A histidine on a strand of translation initiation factor IF-1 lay at the heart of the site addressed by this nanobody (VHH). All structures and outcomes here were computed rather than measured, so every judgement of binding is a prediction.

Target sequence: MAKEEAITVDGTVLEPLPNAMFRVELENGHKVLAHISGKMRMHYIRILPGDKVTVELSPYDLSKGRITYRKK

Starting nanobody: QVQLVESGGGVVQPGRSLRLSCAASGFTIRTSMMGWYRQAPGKQRELVASIIGGSGFINYADSVKGRFTISRDNSKNTMYLQMNSLKPEDTAVYYCARDDPFYGRRRGDYTYWGQGTQVTVSS

Co-folded model of the target and the binder:
């Protein structure tokens, strides 16, 4: 039985998109579509272009992720 | 065993087109983070186009946007790069790659590269 593990990577926010989505450039140069986590939304964390973030990529579609942390 | 084999490179005049192909074996491109990279003499290897995952999410480098088109045929496990309006600045060795989303963060995850195919744009 295969075990699904979160794929956690770092990236830089390129631009905001509708519905609290963001285009994020990963350290490997690829760009993905990420939403902010519910925890970050609950704490009113603002995400701006240029911000360094941690993204959990979907094991079901590597082009999609969740921003879980904004680096200071 | 993972293999990536590029083809379609050549010498062309500015303004012309080339189509690159990348035949993949040993893994499924549909669920992978796939990209075309290029390396010009004296420069670092750069990602020029990507197509990612089941949704087929596509991105381009600004320098090629509007001129290059990445695509794949999942039934043939083959990725393509259509390069239109070629410029001398596009001269490089072009590589097909399957990327590792962890990019050096987790031991054992690797980018797999093809052998490269030369594209030369000169008058």
């Amino acid at each position: 039985m295969a075990k699904e593990e979160a794929i956690t990577v770092d990236g830089t926010v390129l631009e905001p998109l509708p519905n609290a989505m963001f285009r994020v450039e990963l350290e490997n140069g690829h760009k993905v579509l990420a939403h902010i986590s519910g925890k970050m939304r609950m704490h009113y964390i603002r995400i701006l272009p240029g911000d360094k973030v941690t993204v959990e990529l979907s094991p079901y579609d590597l082009s999609k992720g969740r921003i879980t942390y904004r680096k200071k | 065993q993972v293999q990536l084999v590029e083809s379609g490179g050549g010498v062309v005049q500015p303004g012309r087109s080339l189509r690159l192909s990348c035949a993949a074996s040993g893994f499924t491109i549909r669920t992978s983070m796939m990209g075309w990279y290029r390396q010009a003499p004296g420069k670092q290897r750069e990602l020029v186009a990507s197509i990612i995952g089941g949704s087929g999410f596509i991105n381009y480098a600004d320098s090629v946007k509007g001129r290059f088109t990445i695509s794949r045929d999942n039934s043939k496990n083959t990725m393509y790069l259509q390069m239109n309006s070629l410029k001398p600045e596009d001269t490089a060795v072009y590589y097909c790659a399957r990327d590792d989303p962890f990019y050096g963060r987790r031991r054992g995850d690797y980018t797999y590269w093809g052998q490269g195919t030369q594209v030369t744009v000169s008058s």

Numbering is sequential along each chain, with no antibody scheme. That histidine, the target's His30, was surrounded by the binder's Met33 (CDR1), Leu47 (framework), Ile52 (CDR2) and Asp99 (CDR3). CDR2 also met target residues Lys31 to Leu33 and the loop from Asp61 to Ser63, while CDR3 covered the target's Ile7.

The first design combined p.Ile52Leu and p.Gly54Pro in CDR2 and was inferior to the start by the score. Ile52 had rested against the target's His30, Leu62 and Ser63, while Gly54 had grazed its Asp61. The variant could not be placed reliably, and this design alone could not separate the two edits.

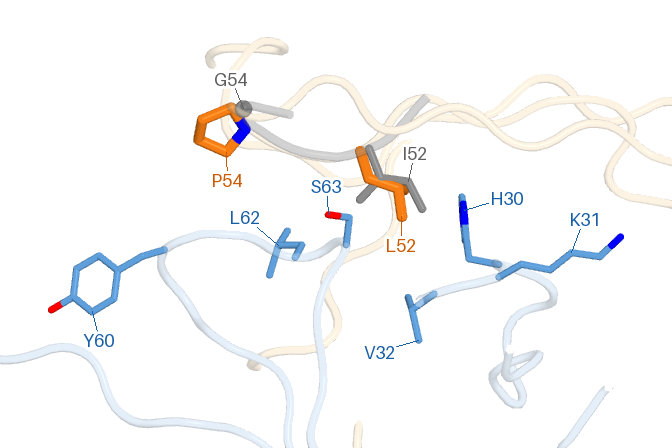
Edits p.Ile52Leu and p.Gly54Pro, with old side chains gray, new ones orange and target residues, including His30, Leu62 and Ser63, blue. These views use one predicted model apiece and draw its polar contacts as dashes; the text follows the consensus of the predictions, so the two can differ.

The CDR2 edit p.Asn59Trp also proved inferior. Asn59 had lain against the target's Lys31 and hydrogen-bonded to its backbone; with tryptophan, no dependable complex emerged. A bulky indole probably could not reproduce the small amide's bond.

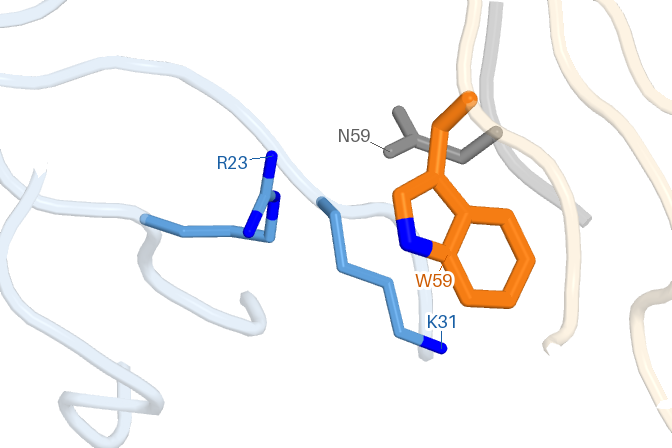
Edit p.Asn59Trp beside the target's Arg23 and Lys31.

Pairing p.Ser55Leu in CDR2 with p.Arg106Leu in CDR3 gave an inferior score. Ser55 had hydrogen-bonded to the target's Asp61 and Ser63, whereas Arg106 had no stable partner. The new binding geometry was uncertain, and the lost hydroxyl was a plausible but unproven cause.

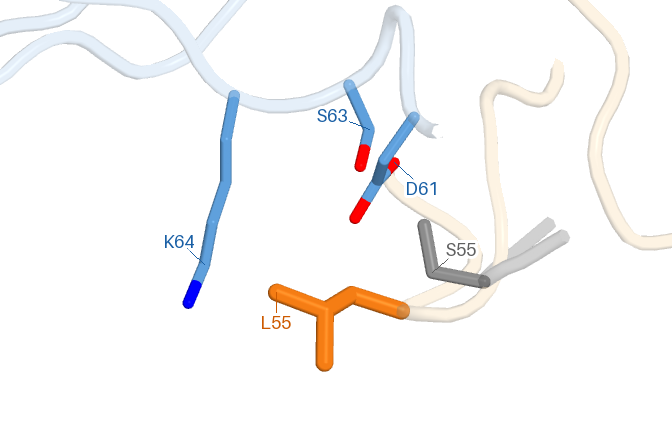
Edit p.Ser55Leu with the target's Asp61, Ser63 and Lys64.

With p.Arg105Tyr in CDR3, the score was essentially unchanged, and the start remained the running best. Arginine had brushed the target's Glu27 and tyrosine brushed its Thr8, suggesting a peripheral position.

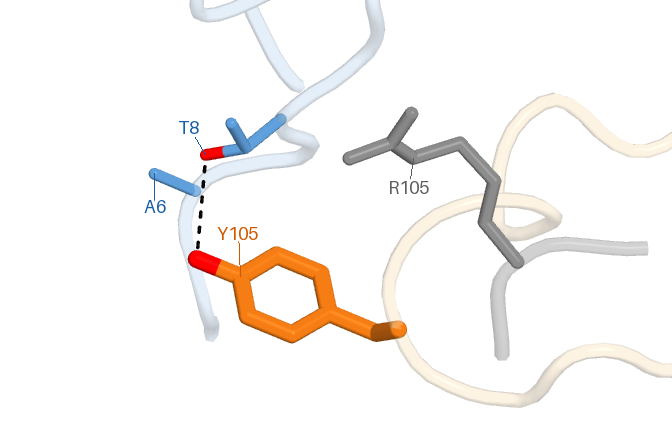
Edit p.Arg105Tyr near the target's Ala6 and Thr8, with the old binder laid onto the new pose.

The next design, p.Ser55Asn, was inferior by the score. Serine's bonds to the target's Asp61 and Ser63 gave way to an unresolved interface. Asparagine can also form hydrogen bonds, so polarity alone seemed insufficient here.

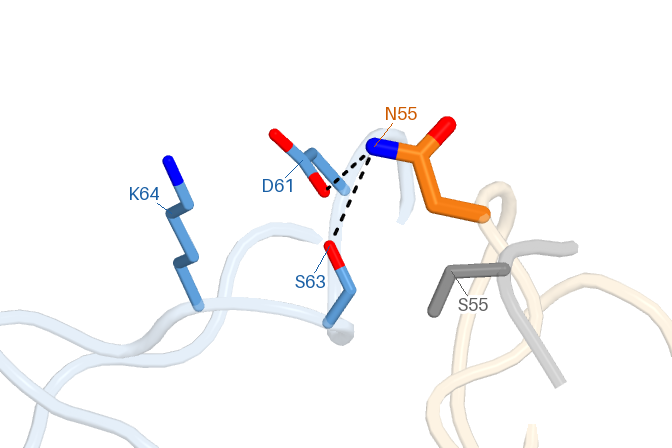
Edit p.Ser55Asn beside the target's Asp61, Ser63 and Lys64.

Together, the CDR3 edits p.Pro101Leu and p.Tyr103Arg yielded an inferior design. Pro101 had sat against the target's hydrophobic Ile7 and Leu57, and Tyr103 had lacked a consistent contact. Losing proline's rigidity may have unsettled the loop, but there was no trustworthy model to apportion blame.

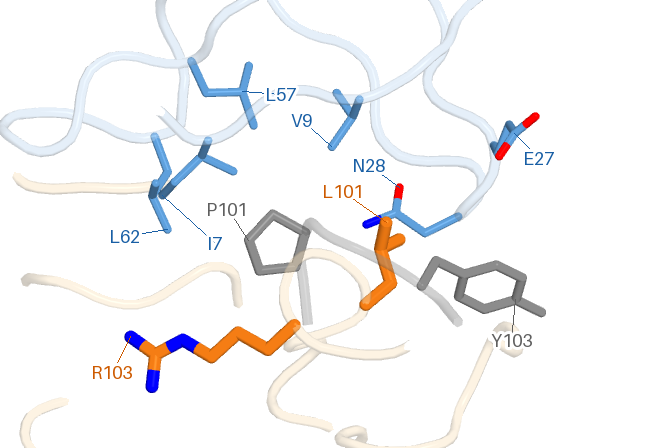
Edits p.Pro101Leu and p.Tyr103Arg laid onto the earlier pose, near the target's Ile7, Glu27, Asn28 and Leu57.

A design carrying p.Gly35Tyr in CDR1 and p.Ile52Thr in CDR2 was likewise inferior. Gly35 had only skimmed the target's His30, against which Ile52 had nestled, and the variant found no convincing placement. Tyrosine may have crowded the histidine, or threonine may have offered too little nonpolar surface.

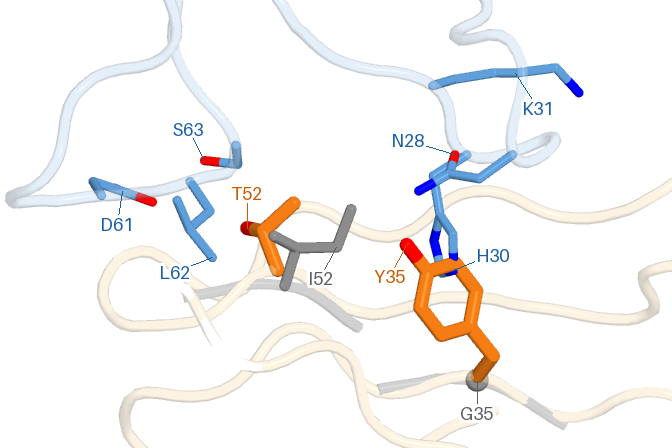
Edits p.Gly35Tyr and p.Ile52Thr laid onto the earlier pose, near the target's His30, Leu62 and Ser63.

The CDR2 edit p.Phe57Tyr was superior by the score and entered the running best. The ring kept its contacts with the target's Val32, Leu33 and Ser63, and the residue gained a hydrogen bond to the target's Arg23. The added hydroxyl apparently reached a polar partner without sacrificing hydrophobic packing.

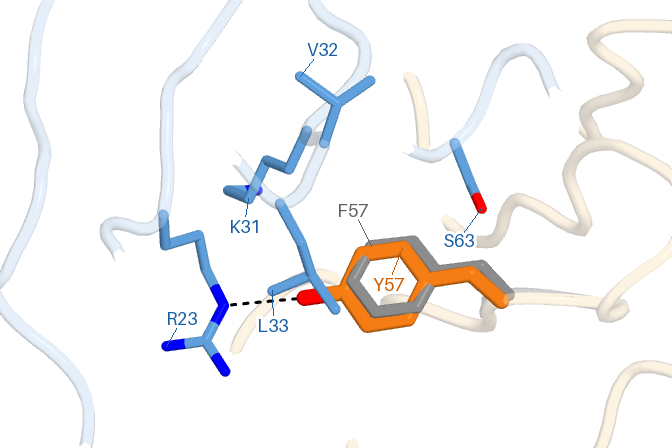
Edit p.Phe57Tyr with the target's Arg23, Val32, Leu33 and Ser63.

On that Tyr57 background, p.Ser55His was far inferior. Ser55 had held the target's Asp61 and Ser63 through hydrogen bonds, including a backbone bond to Asp61; histidine left no credible pose. After leucine and asparagine, this suggested that the site needed a small side chain with a hydroxyl.

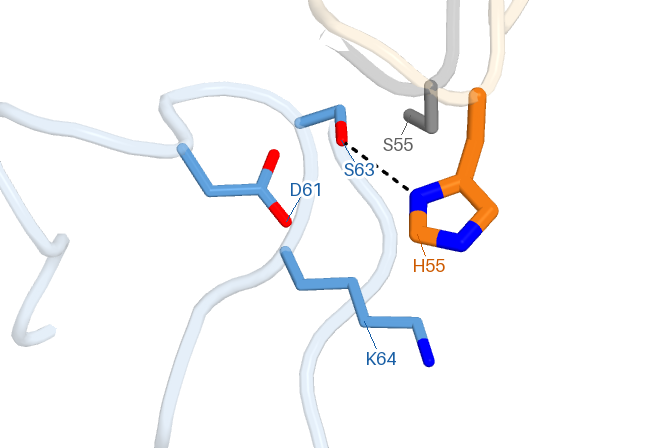
Edit p.Ser55His near the target's Asp61, Ser63 and Lys64.

Taken alone, p.Ile52Leu came out far inferior to the running best. Isoleucine had fitted among the target's His30, Leu62 and Ser63, but the leucine variant could not be positioned with confidence. Because the two are isomers, the shape of the branching probably mattered more than size or hydrophobicity.

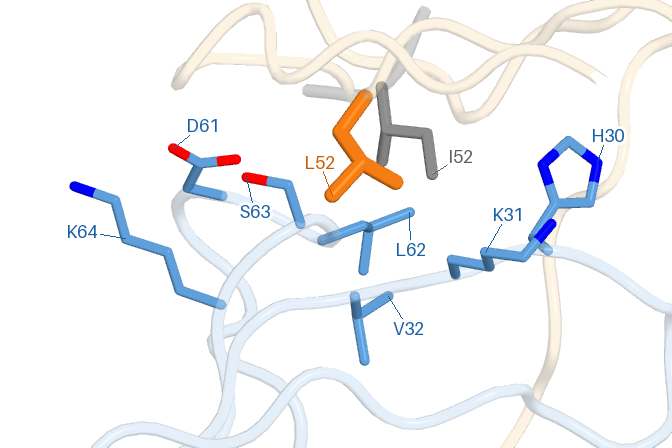
Edit p.Ile52Leu laid onto the earlier pose, among the target's His30, Leu62 and Ser63.

By itself, p.Gly54Pro earned a superior score and was carried forward with Tyr57. Where glycine had scarcely reached the target's Asp61, proline lay against it, and its ring may also have stiffened CDR2. The first design's setback therefore probably came from Leu52, showing how one edit can mask another.

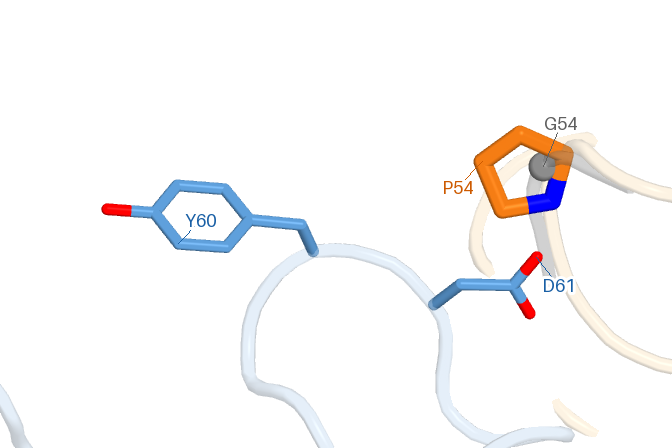
Edit p.Gly54Pro beside the target's Tyr60 and Asp61.

In CDR3, p.Pro101Phe was inferior by the score. Proline had contacted the target's Ile7; phenylalanine reached its Val9, Leu26, Asn28 and Leu57 as well. Binder Tyr37 gained a hydrogen bond to target His30 and binder Asp99 met target Asn28, while binder Tyr103 left target Glu27. This broader set of contacts did not explain the outcome.

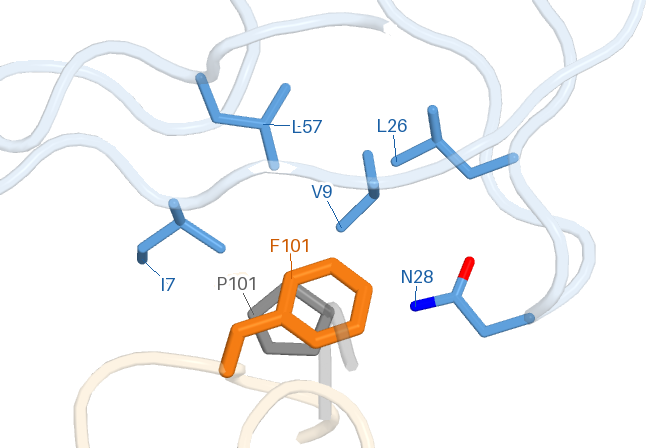
Edit p.Pro101Phe with the target's Ile7, Val9, Leu26, Asn28 and Leu57.

Combining p.Tyr103Arg and p.Asp109Tyr in CDR3 produced a far superior design, which became the running best. Tyr103 had leaned on the target's Glu27 and Asn28, whereas Arg103 lay against its Ile7. Asp109 had no lasting contact, but Tyr109 covered the target's Val9 and Asn28. Elsewhere, binder Gly104 gained a backbone-to-backbone hydrogen bond with target Ala6, binder Arg107 formed a salt bridge with target Asp10, and binder Leu47 met target Gly29. The loop seemed to have resettled, perhaps helped by a more positive charge near this acidic stretch. Neither edit could be credited alone.

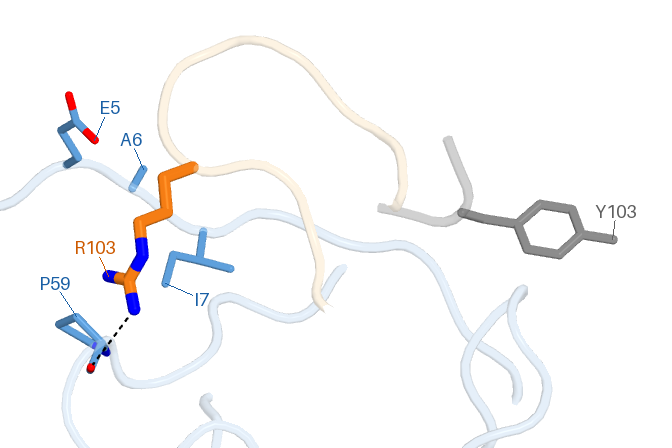
Edit p.Tyr103Arg near the target's Glu5, Ala6, Ile7 and Pro59, with the old binder laid onto the new pose.

Against this running best, p.Tyr57Val was inferior. Valine still touched the target's Ser63 but gave up Val32, Leu33 and the bond to Arg23, and the binder's Ser55 lost its own bond to Ser63. The aromatic ring appeared both to provide reach and to support its neighbour.

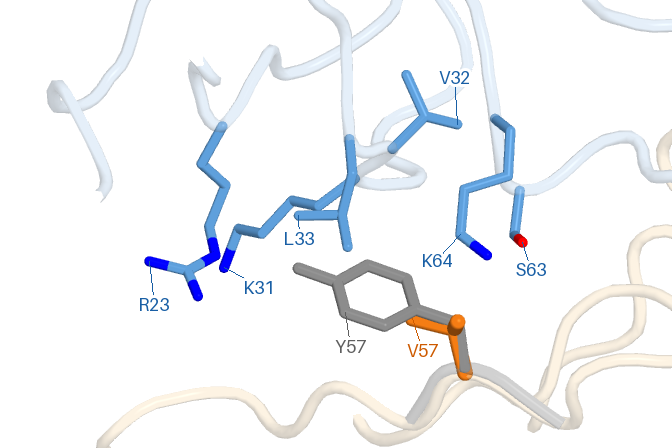
Edit p.Tyr57Val with the target's Arg23, Val32, Leu33 and Ser63.

The CDR3 edit p.Phe102Val left the score about level and was not kept. Phe102 by now made only glancing contact with the target's Ile7, as did valine, so the ring probably contributed little.

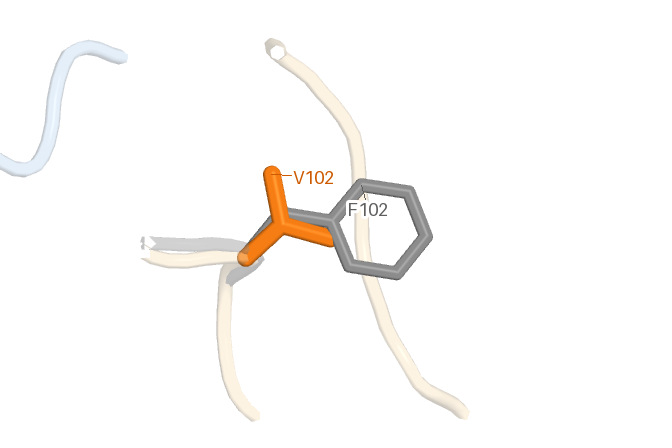
Edit p.Phe102Val, with no target residue close enough to be drawn.

Introducing p.Gly53His in CDR2 made the design inferior by the score. Glycine had grazed the target's Asp61, and histidine grazed both Asp61 and Leu62. Binder Ser50 gained a hydrogen bond to target His30, but binder Ile52 lost contact with that residue and binder Ser55 lost the backbone bond to Asp61. The added bulk may have displaced these neighbours.

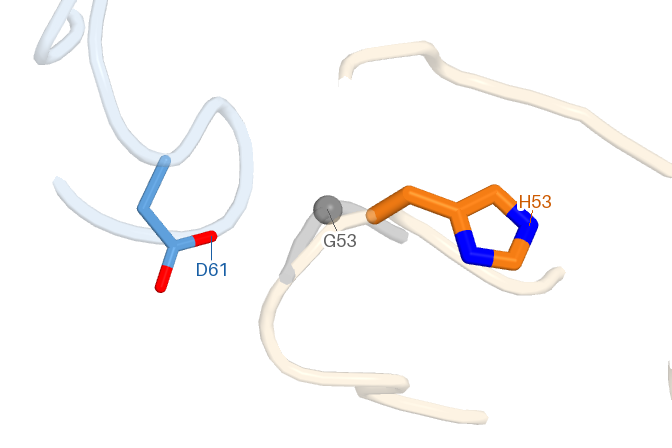
Edit p.Gly53His beside the target's Asp61.

The best design overall carried p.Gly54Pro, p.Phe57Tyr, p.Tyr103Arg and p.Asp109Tyr. It was far superior to the start by the score, with a confidently predicted interface.

Final sequence: QVQLVESGGGVVQPGRSLRLSCAASGFTIRTSMMGWYRQAPGKQRELVASIIGPSGYINYADSVKGRFTISRDNSKNTMYLQMNSLKPEDTAVYYCARDDPFRGRRRGYYTYWGQGTQVTVSS

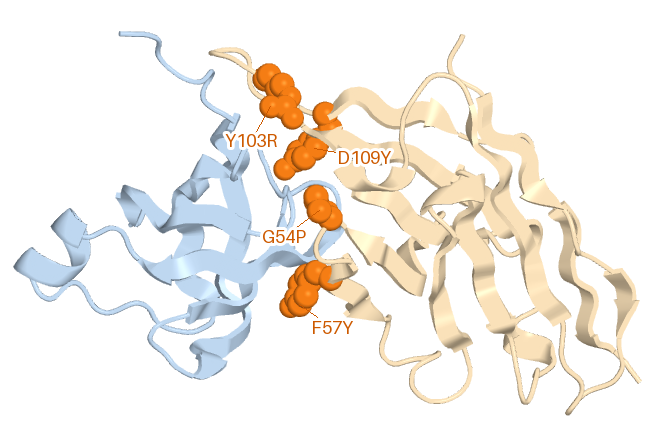
The whole final complex, with the target pale blue, the binder pale orange and side chains that differ from the start as orange spheres.

For this target, the predictions favored a closely fitted CDR2. That meant branched, hydrophobic Ile52 against the target's His30 and Leu62, rigid Pro54 against its Asp61, and small, hydroxyl-bearing Ser55 bonded to its Asp61 and Ser63. Binder Tyr57 supplied a ring for the target's Val32 and Leu33 and a hydroxyl for its Arg23, while the compact amide of binder Asn59 held the backbone of target Lys31. The binder's Met33, Leu47 and Asp99 completed the enclosure of His30, although none was varied.

In CDR3, the predictions favored keeping Pro101 and pairing Arg103 with aromatic Tyr109, covering the target's Ile7, Val9 and Asn28. The binder's Arg107 then bridged to target Asp10, despite lying near the like-charged target Lys71. The edits at binder positions 102 and 105 made little difference. The changes to avoid, by these predictions, were added bulk at binder positions 53, 55, 59 and 101, loss of the ring at 57, and even the seemingly conservative swap to leucine at 52.